# Shaping a nanobody interface on a homing endonuclease

The target is a DOD-type homing endonuclease domain-containing protein from Candidatus Nealsonbacteria, possibly just one domain of it: MKPQGKLIKWNPRIAYIVGLITTDGNLSSDARHPEITSNDIQLLNTAKKCLGIRNKITPKLSGFTKEKSCYRIQFGNVILYKWLCGIGLMPHKTRRLKSLKIPNKYFFDFLRGHLDGDGCIRKFMDPVYPNAQRLYIAFNSASFSHINWLKRKIKSLANINGFMMKNNTIFCLTYAKKESMLLIPHLYPPNRKIPLLKRKYKIVKEFLTPR

The starting binder is a 126-residue nanobody (VHH): QVQLVESGGGPVEAGGSLRLSCAASGRTSRILAMAWFRQAPGKEREFLSVLILQVNLVSIADSVKGRFTMSRDPAKITVYLQMNGLKPEDTAVYYCAAKGYYSTGSYNDPSAYDDWGQGTQVTVSS

A model of the two together, with the target as the first chain:
């Protein structure tokens, strides 16, 4: 656990963590304990490295089934908690989340965290051109205000258009075909040691050319 | 810092062809995209084409689509502009530009590009 009282400065690692907390995280009602949950141990180990903490990854059981699963890290950090609230995060954020105060320089590091937390990456054969593989990338949120803010930021910073759809109670911002190809260089710049979820990157890597 | 060196310009007769090249050196790992622009006397810089390196995706301006094509050397950071069916109104200084991963703005906006070559003159005679 990092010492209390340290100033938090924006960098690619903390921006990625903000993306994870936005999706897979929680801010406790006691104003002291950020938490990140995931089915992916590699994701949580990456989060520990970004935060510089040694907190244990523990299983989290469903109240209904008792067997399953996800895993979590929880850590006490009042300074980080308050800093996250200043950005626009809050307890019980599922439908309330709006825009976040993310510096433009780190927005795509934040977006990679968002993707790794709740996003979807798939490849599929194009139904019109059957020899062409296409990449599908989606960002998900139960908050329209939040997902629409993502759409506008991506358009503003990179001039890439996504399309919005609603699946049950979740809004999905989707980038496919040309738009996904325009987006992935921003999410995965070359020759950098960046935090990421390996299983999602493995799919994207098939669409990247070597330098 | 990225250095860009254009070559291949010069005089050409109407209907002719030229191939411009732009070699990038320096911190080339920072390059997201390379683009061609041109500037005729008394006019603003005009977007012609862009290639996004990591995904090998090319976009070409409508004004030159069908006559100009853009490509890259598969082994290094060098891009080409093949110009066919040249007309006197294609007379301009042609610029290569590089856009970094952290620059903002559209690919067709000159202000979104961090590094520029010095330009190569193309003169199309009638």
């Amino acid at each position: 656990m990092k010492p209390q009282g340290k100033l938090i400065k924006w960098n690619p690692r903390i921006a990625y963590i903000v993306g994870l907390i936005t999706t897979d995280g929680n801010l406790s009602s006691d104003a002291r304990h950020p938490e990140i949950t995931s089915n992916d141990i590699q994701l949580l180990n990456t989060a520990k490295k970004c935060l510089g903490i040694r907190n244990k990854i523990t299983p989290k059981l469903s109240g209904f089934t008792k067997e399953k699963s996800c895993y979590r890290i929880q850590f006490g950090n009042v300074i980080l908690y308050k800093w996250l609230c200043g950005i626009g995060l809050m307890p019980h954020k599922t439908r309330r989340l709006k825009s976040l105060k993310i510096p433009n320089k780190y927005f795509f590091d934040f977006l990679r965290g968002h993707l790794d937390g709740d996003g979807c990456i798939r490849k599929f054969m194009d139904p019109v051109y059957p020899n062409a593989q296409r990449l599908y990338i989606a960002f998900n949120s139960a908050s329209f205000s939040h997902i629409n803010w993502l759409k506008r930021k991506i358009k503003s910073l990179a001039n890439i258009n996504g399309f919005m759809m609603k699946n049950n109670t979740i809004f999905c911002l989707t980038y496919a075909k040309k738009e996904s190809m325009l987006l992935i260089p921003h999410l995965y710049p070359p020759n950098r040691k960046i935090p990421l979820l390996k299983r999602k990157y493995k799919i994207v890597k098939e669409f990247l050319t070597p330098r | 810092q990225v250095q860009l060196v254009e070559s291949g310009g010069g005089p050409v007769e109407a209907g002719g062809s030229l191939r411009l090249s732009c070699a990038a050196s320096g911190r080339t790992s920072r390059i997201l995209a390379m683009a061609w622009f041109r500037q005729a006397p008394g006019k603003e810089r005009e977007f012609l084409s862009v290639l996004i390196l990591q995904v090998n995706l090319v976009s070409i301006a409508d004004s030159v689509k069908g006559r100009f094509t853009m490509s890259r050397d598969p082994a290094k950071i060098t891009v080409y502009l093949q110009m066919n069916g040249l007309k006197p109104e294609d007379t301009a200084v042609y610029y290569c530009a590089a856009k970094g991963y952290y620059s903002t703005g559209s690919y067709n906006d000159p202000s979104a590009y961090d590094d520029w070559g010095q330009g190569t003159q193309v003169t199309v005679s009638s």

The site centers on a helical stretch of the target running through K178, M181, L182, I184 and P185, followed by a loop bearing P189, P190, N191 and R192. Around it lie the target's C-terminal tail and patches near K105 and L157. The nanobody's CDR1 lies by the loop and tail, CDR2 covers the helix, and CDR3 reaches across to the two patches. Numbering is sequential along each chain and follows no antibody scheme.

All structures and binding effects described here are computed, and none is measured in a laboratory. Each trial is compared with the baseline, the best design up to that point.

## CDR2 and the central helix

Trial 1 makes the swap I52W in the binder, where the isoleucine only grazes the target's L182 and P185. The swap is predicted to stabilize the complex and joins the baseline. W52 packs against L182, although the binder's S106 stops packing on the target's N159. The broad indole ring probably covers nonpolar surface that isoleucine can hardly reach.

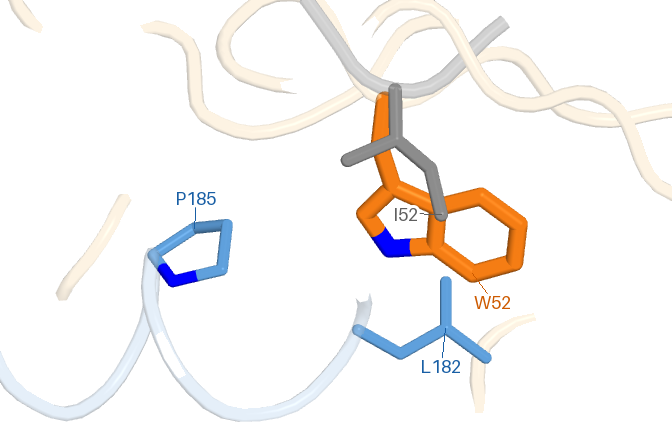
I52W beside target L182 and P185, with the old side chain in gray, the new one in orange and target residues in blue. The close-ups each come from a single predicted structure, whose polar contacts are dashed; the discussion ignores those that don't recur across predictions.

Trial 2 tries W52Y, replacing the ring that now rests on the target's L182. This is predicted to destabilize the complex severely, so tryptophan stays. The variant has no reliable bound structure to inspect. One possibility is that tyrosine pushes a polar hydroxyl into a spot where both isoleucine and tryptophan offer mostly hydrocarbon.

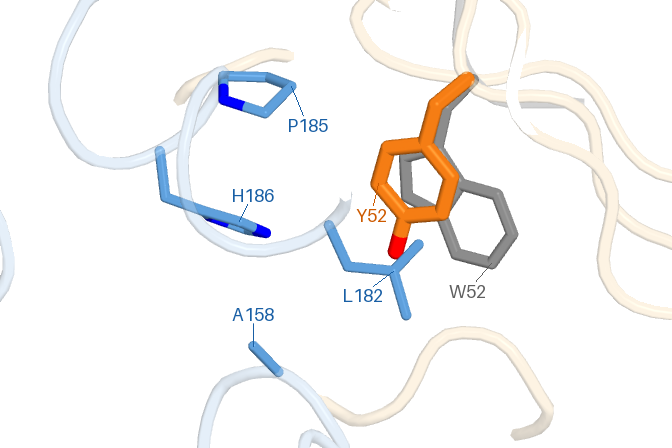
W52Y with target A158, L182, P185 and H186.

Trial 3, V55S, alters a valine that nestles against the target's M181, I184 and P185. A large destabilization is predicted, and the swap is dropped. The binder cannot be placed with confidence. Small, polar serine presumably fails to reproduce valine's close fit against these nonpolar residues.

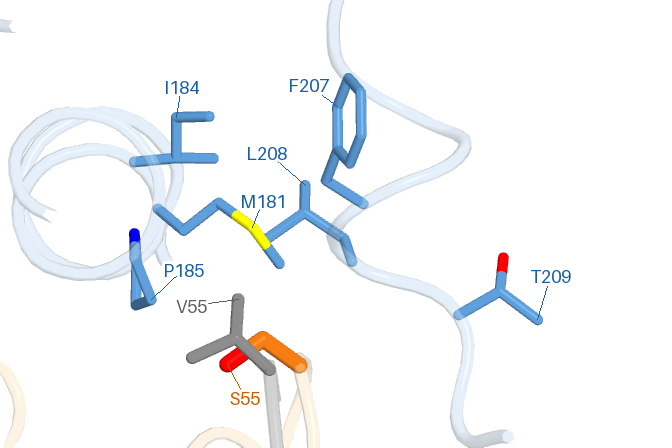
V55S with target M181, I184, P185 and L208.

Trial 4 puts asparagine at the same site, V55N, again removing valine's contacts with M181, I184 and P185. It too is predicted to destabilize the complex greatly, and V55 remains. No dependable pose emerges. An amide has a different shape from valine and would probably find few partners here to replace the water it sheds.

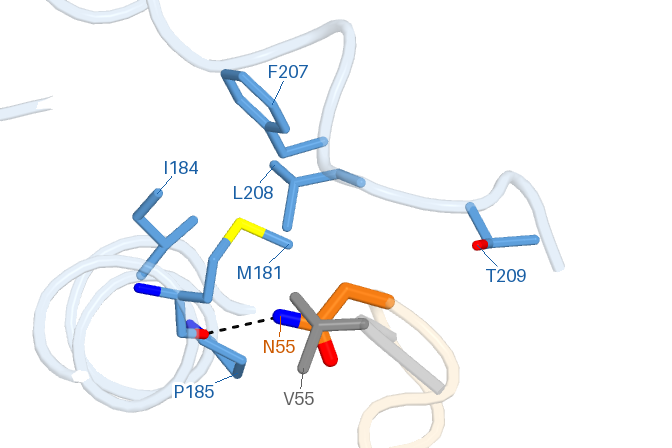
V55N with target M181, I184, P185 and L208.

## CDR1 and the length of the helix

Trial 5 is S29A, in CDR1, where the baseline's serine brushes the target's P190 and R211. Predicted stability is essentially unchanged, and serine is retained. Alanine lightly touches the same residues, along with N191, which suggests that the hydroxyl contributes little in this setting.

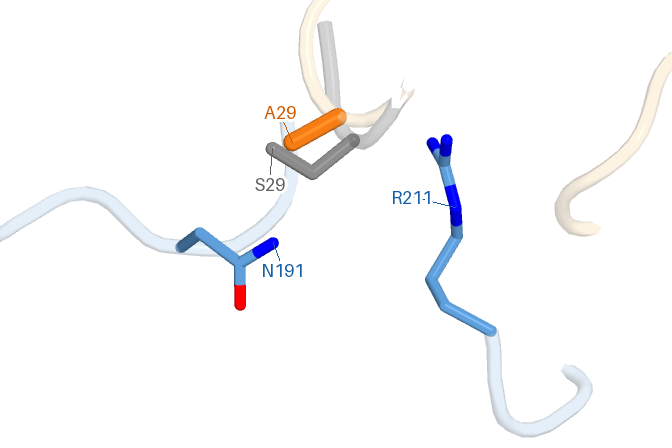
S29A near target N191 and R211.

In trial 6, L57I changes a leucine that lies against the target's L182. The swap is predicted to stabilize the complex and is carried forward. I57 packs on K178 and M181 as well as L182. Because the two side chains are isomers, shape is the likely cause: branching nearer the backbone seems to spread the hydrocarbon better along the helix.

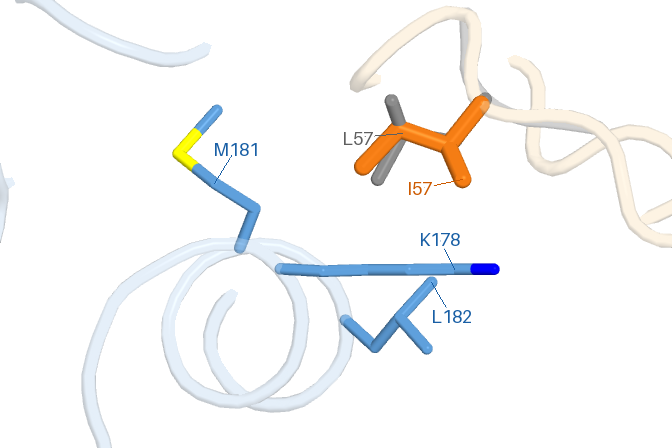
L57I against target K178, M181 and L182.

Trial 7 reverses a charge with R30E, at an arginine that has no lasting contact with the target. The prediction is that this destabilizes the complex, so the baseline keeps R30. E30 only just reaches the target's R192. Opposite charges might be expected to help, and the contacts do not explain the loss.

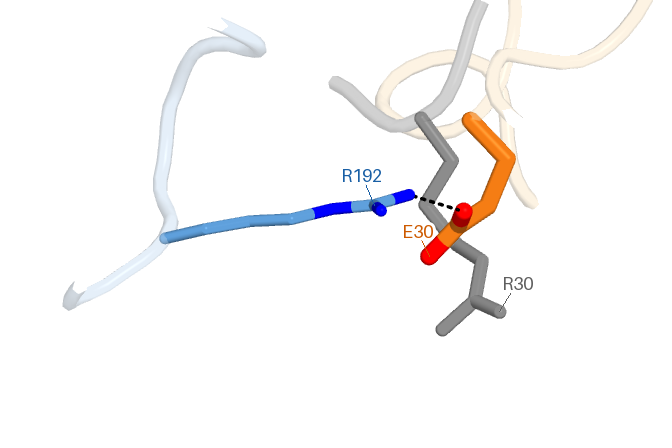
R30E near target R192.

Trial 8 combines V55L and T104L. The binder's V55 sits on the target's M181, I184 and P185, while its T104, in CDR3, rests on the target's N104. Together the swaps are predicted to destabilize the complex sharply, and neither is kept. No trustworthy pose is found. Leucine may be too long for the valine's niche, but the two effects cannot be separated.

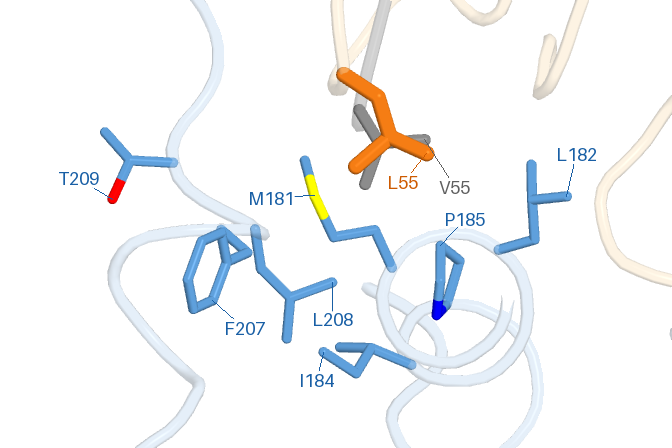
V55L, one of the two swaps, with target M181, I184, P185 and L208.

Trial 9 makes V55W alone, putting a large ring where valine meets M181, I184 and P185. The swap is predicted to be strongly destabilizing and is discarded. Once more, the binding position is unresolved. Tryptophan probably cannot fit, and together with the serine and asparagine results this suggests that the site demands both nonpolar character and compact size.

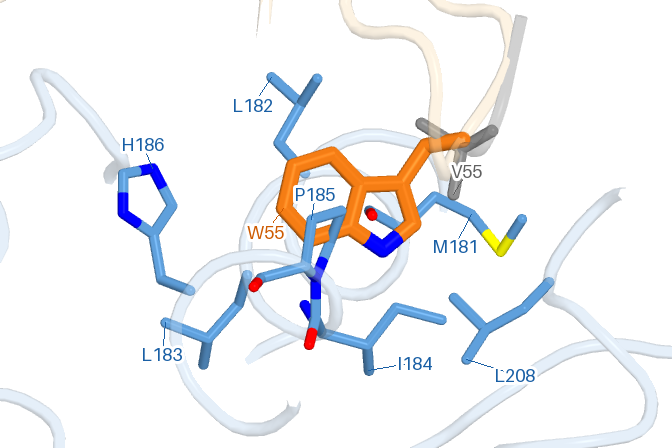
V55W laid onto the earlier design's pose, with target M181, I184, P185 and L208.

## CDR3 and the far end of CDR2

Trial 10 pairs Y101F with G105D. The binder's Y101 packs on the target's P185, P189 and P190, and its G105 skims the target's L157. The pair is predicted to destabilize the complex substantially, leaving the baseline as it is. F101 keeps the proline contacts, but D105 finds no steady partner. Elsewhere, the binder's Q54 gains a hydrogen bond to the backbone of target Y188, and V55 loses its packing on I184. The missing hydroxyl could be responsible, as could a charged side chain in place of flexible glycine.

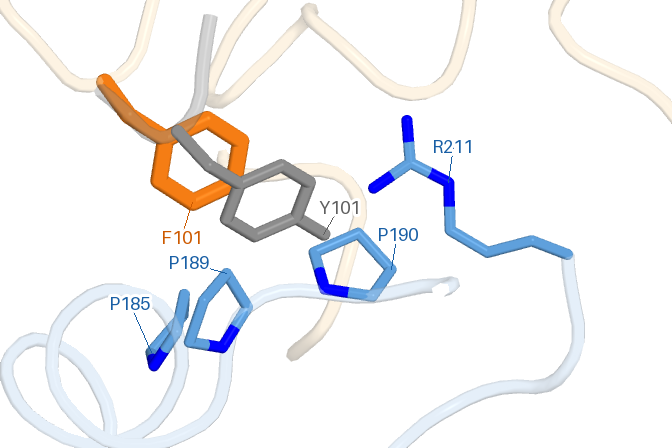
Y101F, one of the two swaps, with target P185, P189 and P190.

Trial 11 introduces S59I, at a serine in faint contact with the target's K178. It is predicted to stabilize the complex, and I59 enters the baseline. The isoleucine packs on L182, plausibly extending the nonpolar cover supplied by W52 and I57. Distant contacts also shift. The binder's S29 now packs on target N191 and makes a backbone hydrogen bond with it, R30 comes close to the like-charged target R192, and Y101 leaves P185 and P190. The gain may therefore involve more than the local contact.

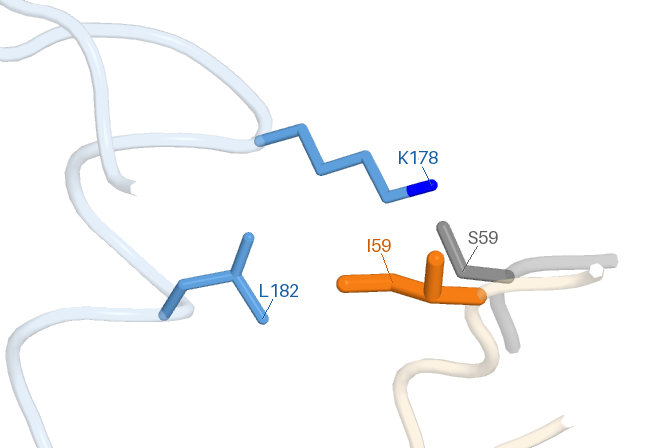
S59I with target K178 and L182.

Trial 12 tests Y101F by itself. In the current baseline, Y101 packs on the target's D109, H186 and P189, and hydrogen-bonds to D109 and the H186 backbone. The swap is predicted to destabilize the complex greatly, so tyrosine stays. F101 packs on P189 and P190 without those hydrogen bonds. The binder's S29 also loses its hold on N191, and R30 moves away from R192. Since only the hydroxyl is removed, that group appears to anchor the ring.

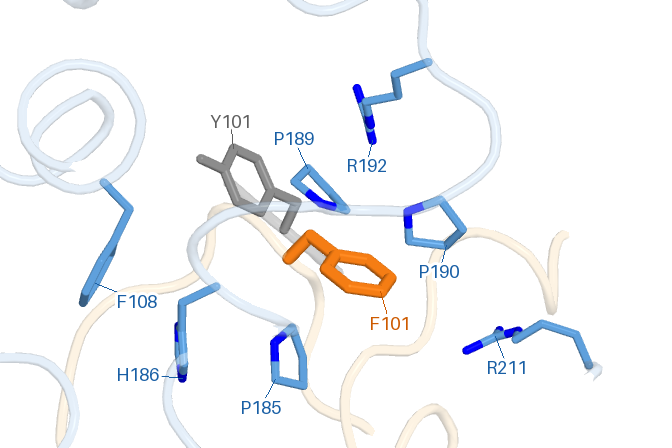
Y101F with target P185, H186, P189 and P190.

Trial 13 is the reversal I57L, at the isoleucine that spans the target's K178, M181 and L182. Restoring leucine is predicted to destabilize the complex, and I57 is kept. L57 reaches only L182, and the binder's V58 loses a backbone hydrogen bond to K178, though its S106 gains a hydrogen bond to target N159. This agrees with trial 6 and supports a preference for isoleucine's shape.

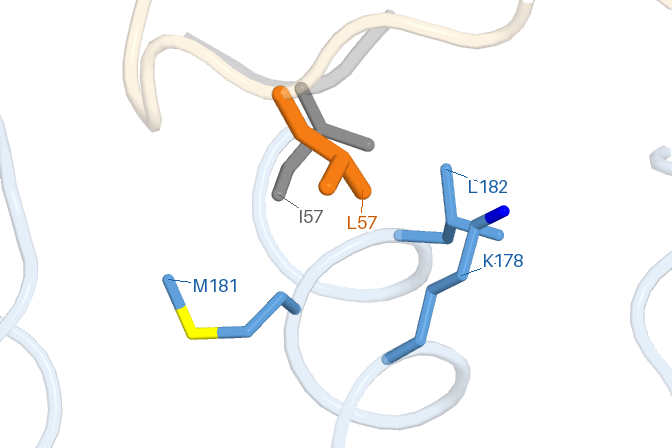
I57L against target K178, M181 and L182.

Trial 14 makes Y102F. This tyrosine packs on the target's P12, K105, Y106 and R192 and hydrogen-bonds to its D109. The swap is predicted to destabilize the complex and is not adopted. F102 retains only the K105 contact. The binder's Y101 returns to P185 and P190 and its S106 bonds to N159, while S29 parts from N191 and R30 from R192. The bond to D109 probably holds the ring where it can make its wider contacts.

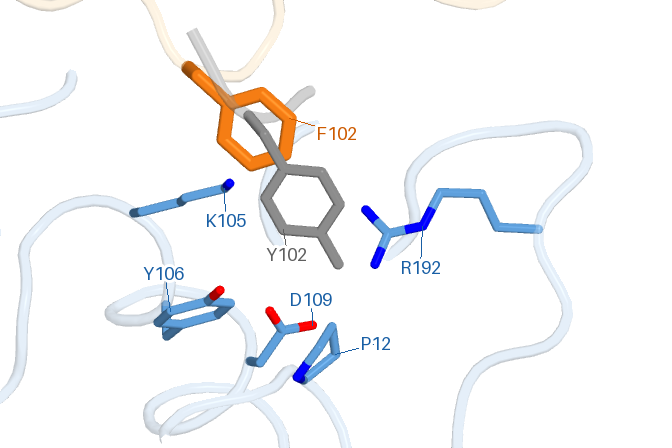
Y102F with target P12, K105, Y106, D109 and R192.

Trial 15 combines L53F and Y102R. The binder's L53 rests on the target's R211, and Y102 occupies the patch just described, bonded to D109. Predicted to destabilize the complex, the pair is set aside. F53 merely grazes target T209, and R102 gives up the tyrosine's contacts and sits near the positive R192. The binder's Y101 gains packing on R192 but loses it on D109, while I57 and V58 lose their contacts with K178. Charge repulsion and lost packing are both plausible causes, and neither swap can be blamed alone.

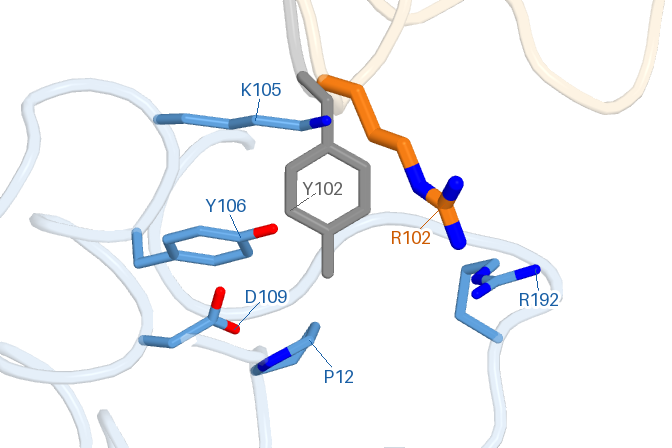
Y102R, one of the two swaps, with target P12, K105, Y106, D109 and R192.

## CDR1 and the proline-rich loop

Trial 16 makes R30E and L32I together. The binder's R30 now lies near the target's positive R192, and L32 packs on P185 and P190. The combination is predicted to stabilize the complex, and both swaps are kept. E30 lightly touches P190, and I32 packs on P190 alone. The binder's Y102 adds packing on D109, whereas Y101 loses its hydrogen bond to that residue and I57 and V58 lose contact with K178. Relief of charge repulsion may help, but R30E alone was unfavorable in an earlier baseline and L32I is never tested alone, so the credit cannot be assigned.

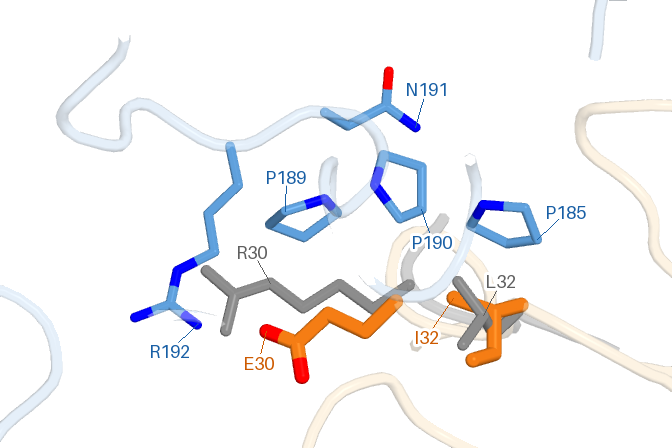
L32I and R30E with target P185, P190 and R192.

## The whole interface

The best design carries R30E, L32I, I52W, L57I and S59I, and is predicted to form a far more stable complex than the starting nanobody, with a confidently modelled interface.

Its sequence is: QVQLVESGGGPVEAGGSLRLSCAASGRTSEIIAMAWFRQAPGKEREFLSVLWLQVNIVIIADSVKGRFTMSRDPAKITVYLQMNGLKPEDTAVYYCAAKGYYSTGSYNDPSAYDDWGQGTQVTVSS

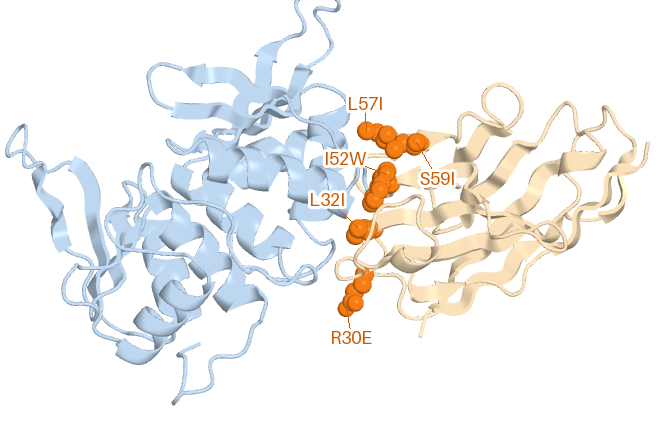
The final complex, with the target in pale blue, the binder in pale orange and side chains that differ from the start as orange spheres.

Along the target's central helix, the predictions favor nonpolar side chains of particular shapes. The binder's W52 covers L182, P185 and H186, I57 lies on M181 and L182, and I59 adds to the cover on L182. Compact V55 fits against M181, I184 and P185. Beside it, Q54, never varied here, hydrogen-bonds to the backbones of target Y188 and T209.

In CDR3, the predictions favor tyrosine at both 101 and 102, combining ring packing with hydrogen bonding. In the final model, Y101 bonds to the target's R112 and the backbones of H186 and L187, while Y102 bonds to D109. The CDR1 preferences are less certain: serine and alanine perform alike at 29 in the one setting tested, and E30 and I32 are supported only as a pair.

The predictions argue against polar or bulky residues at binder position 55, tyrosine at 52, leucine at 57, and removing the hydroxyl from either Y101 or Y102. More tentatively, they suggest keeping positive charge away from the target's R192.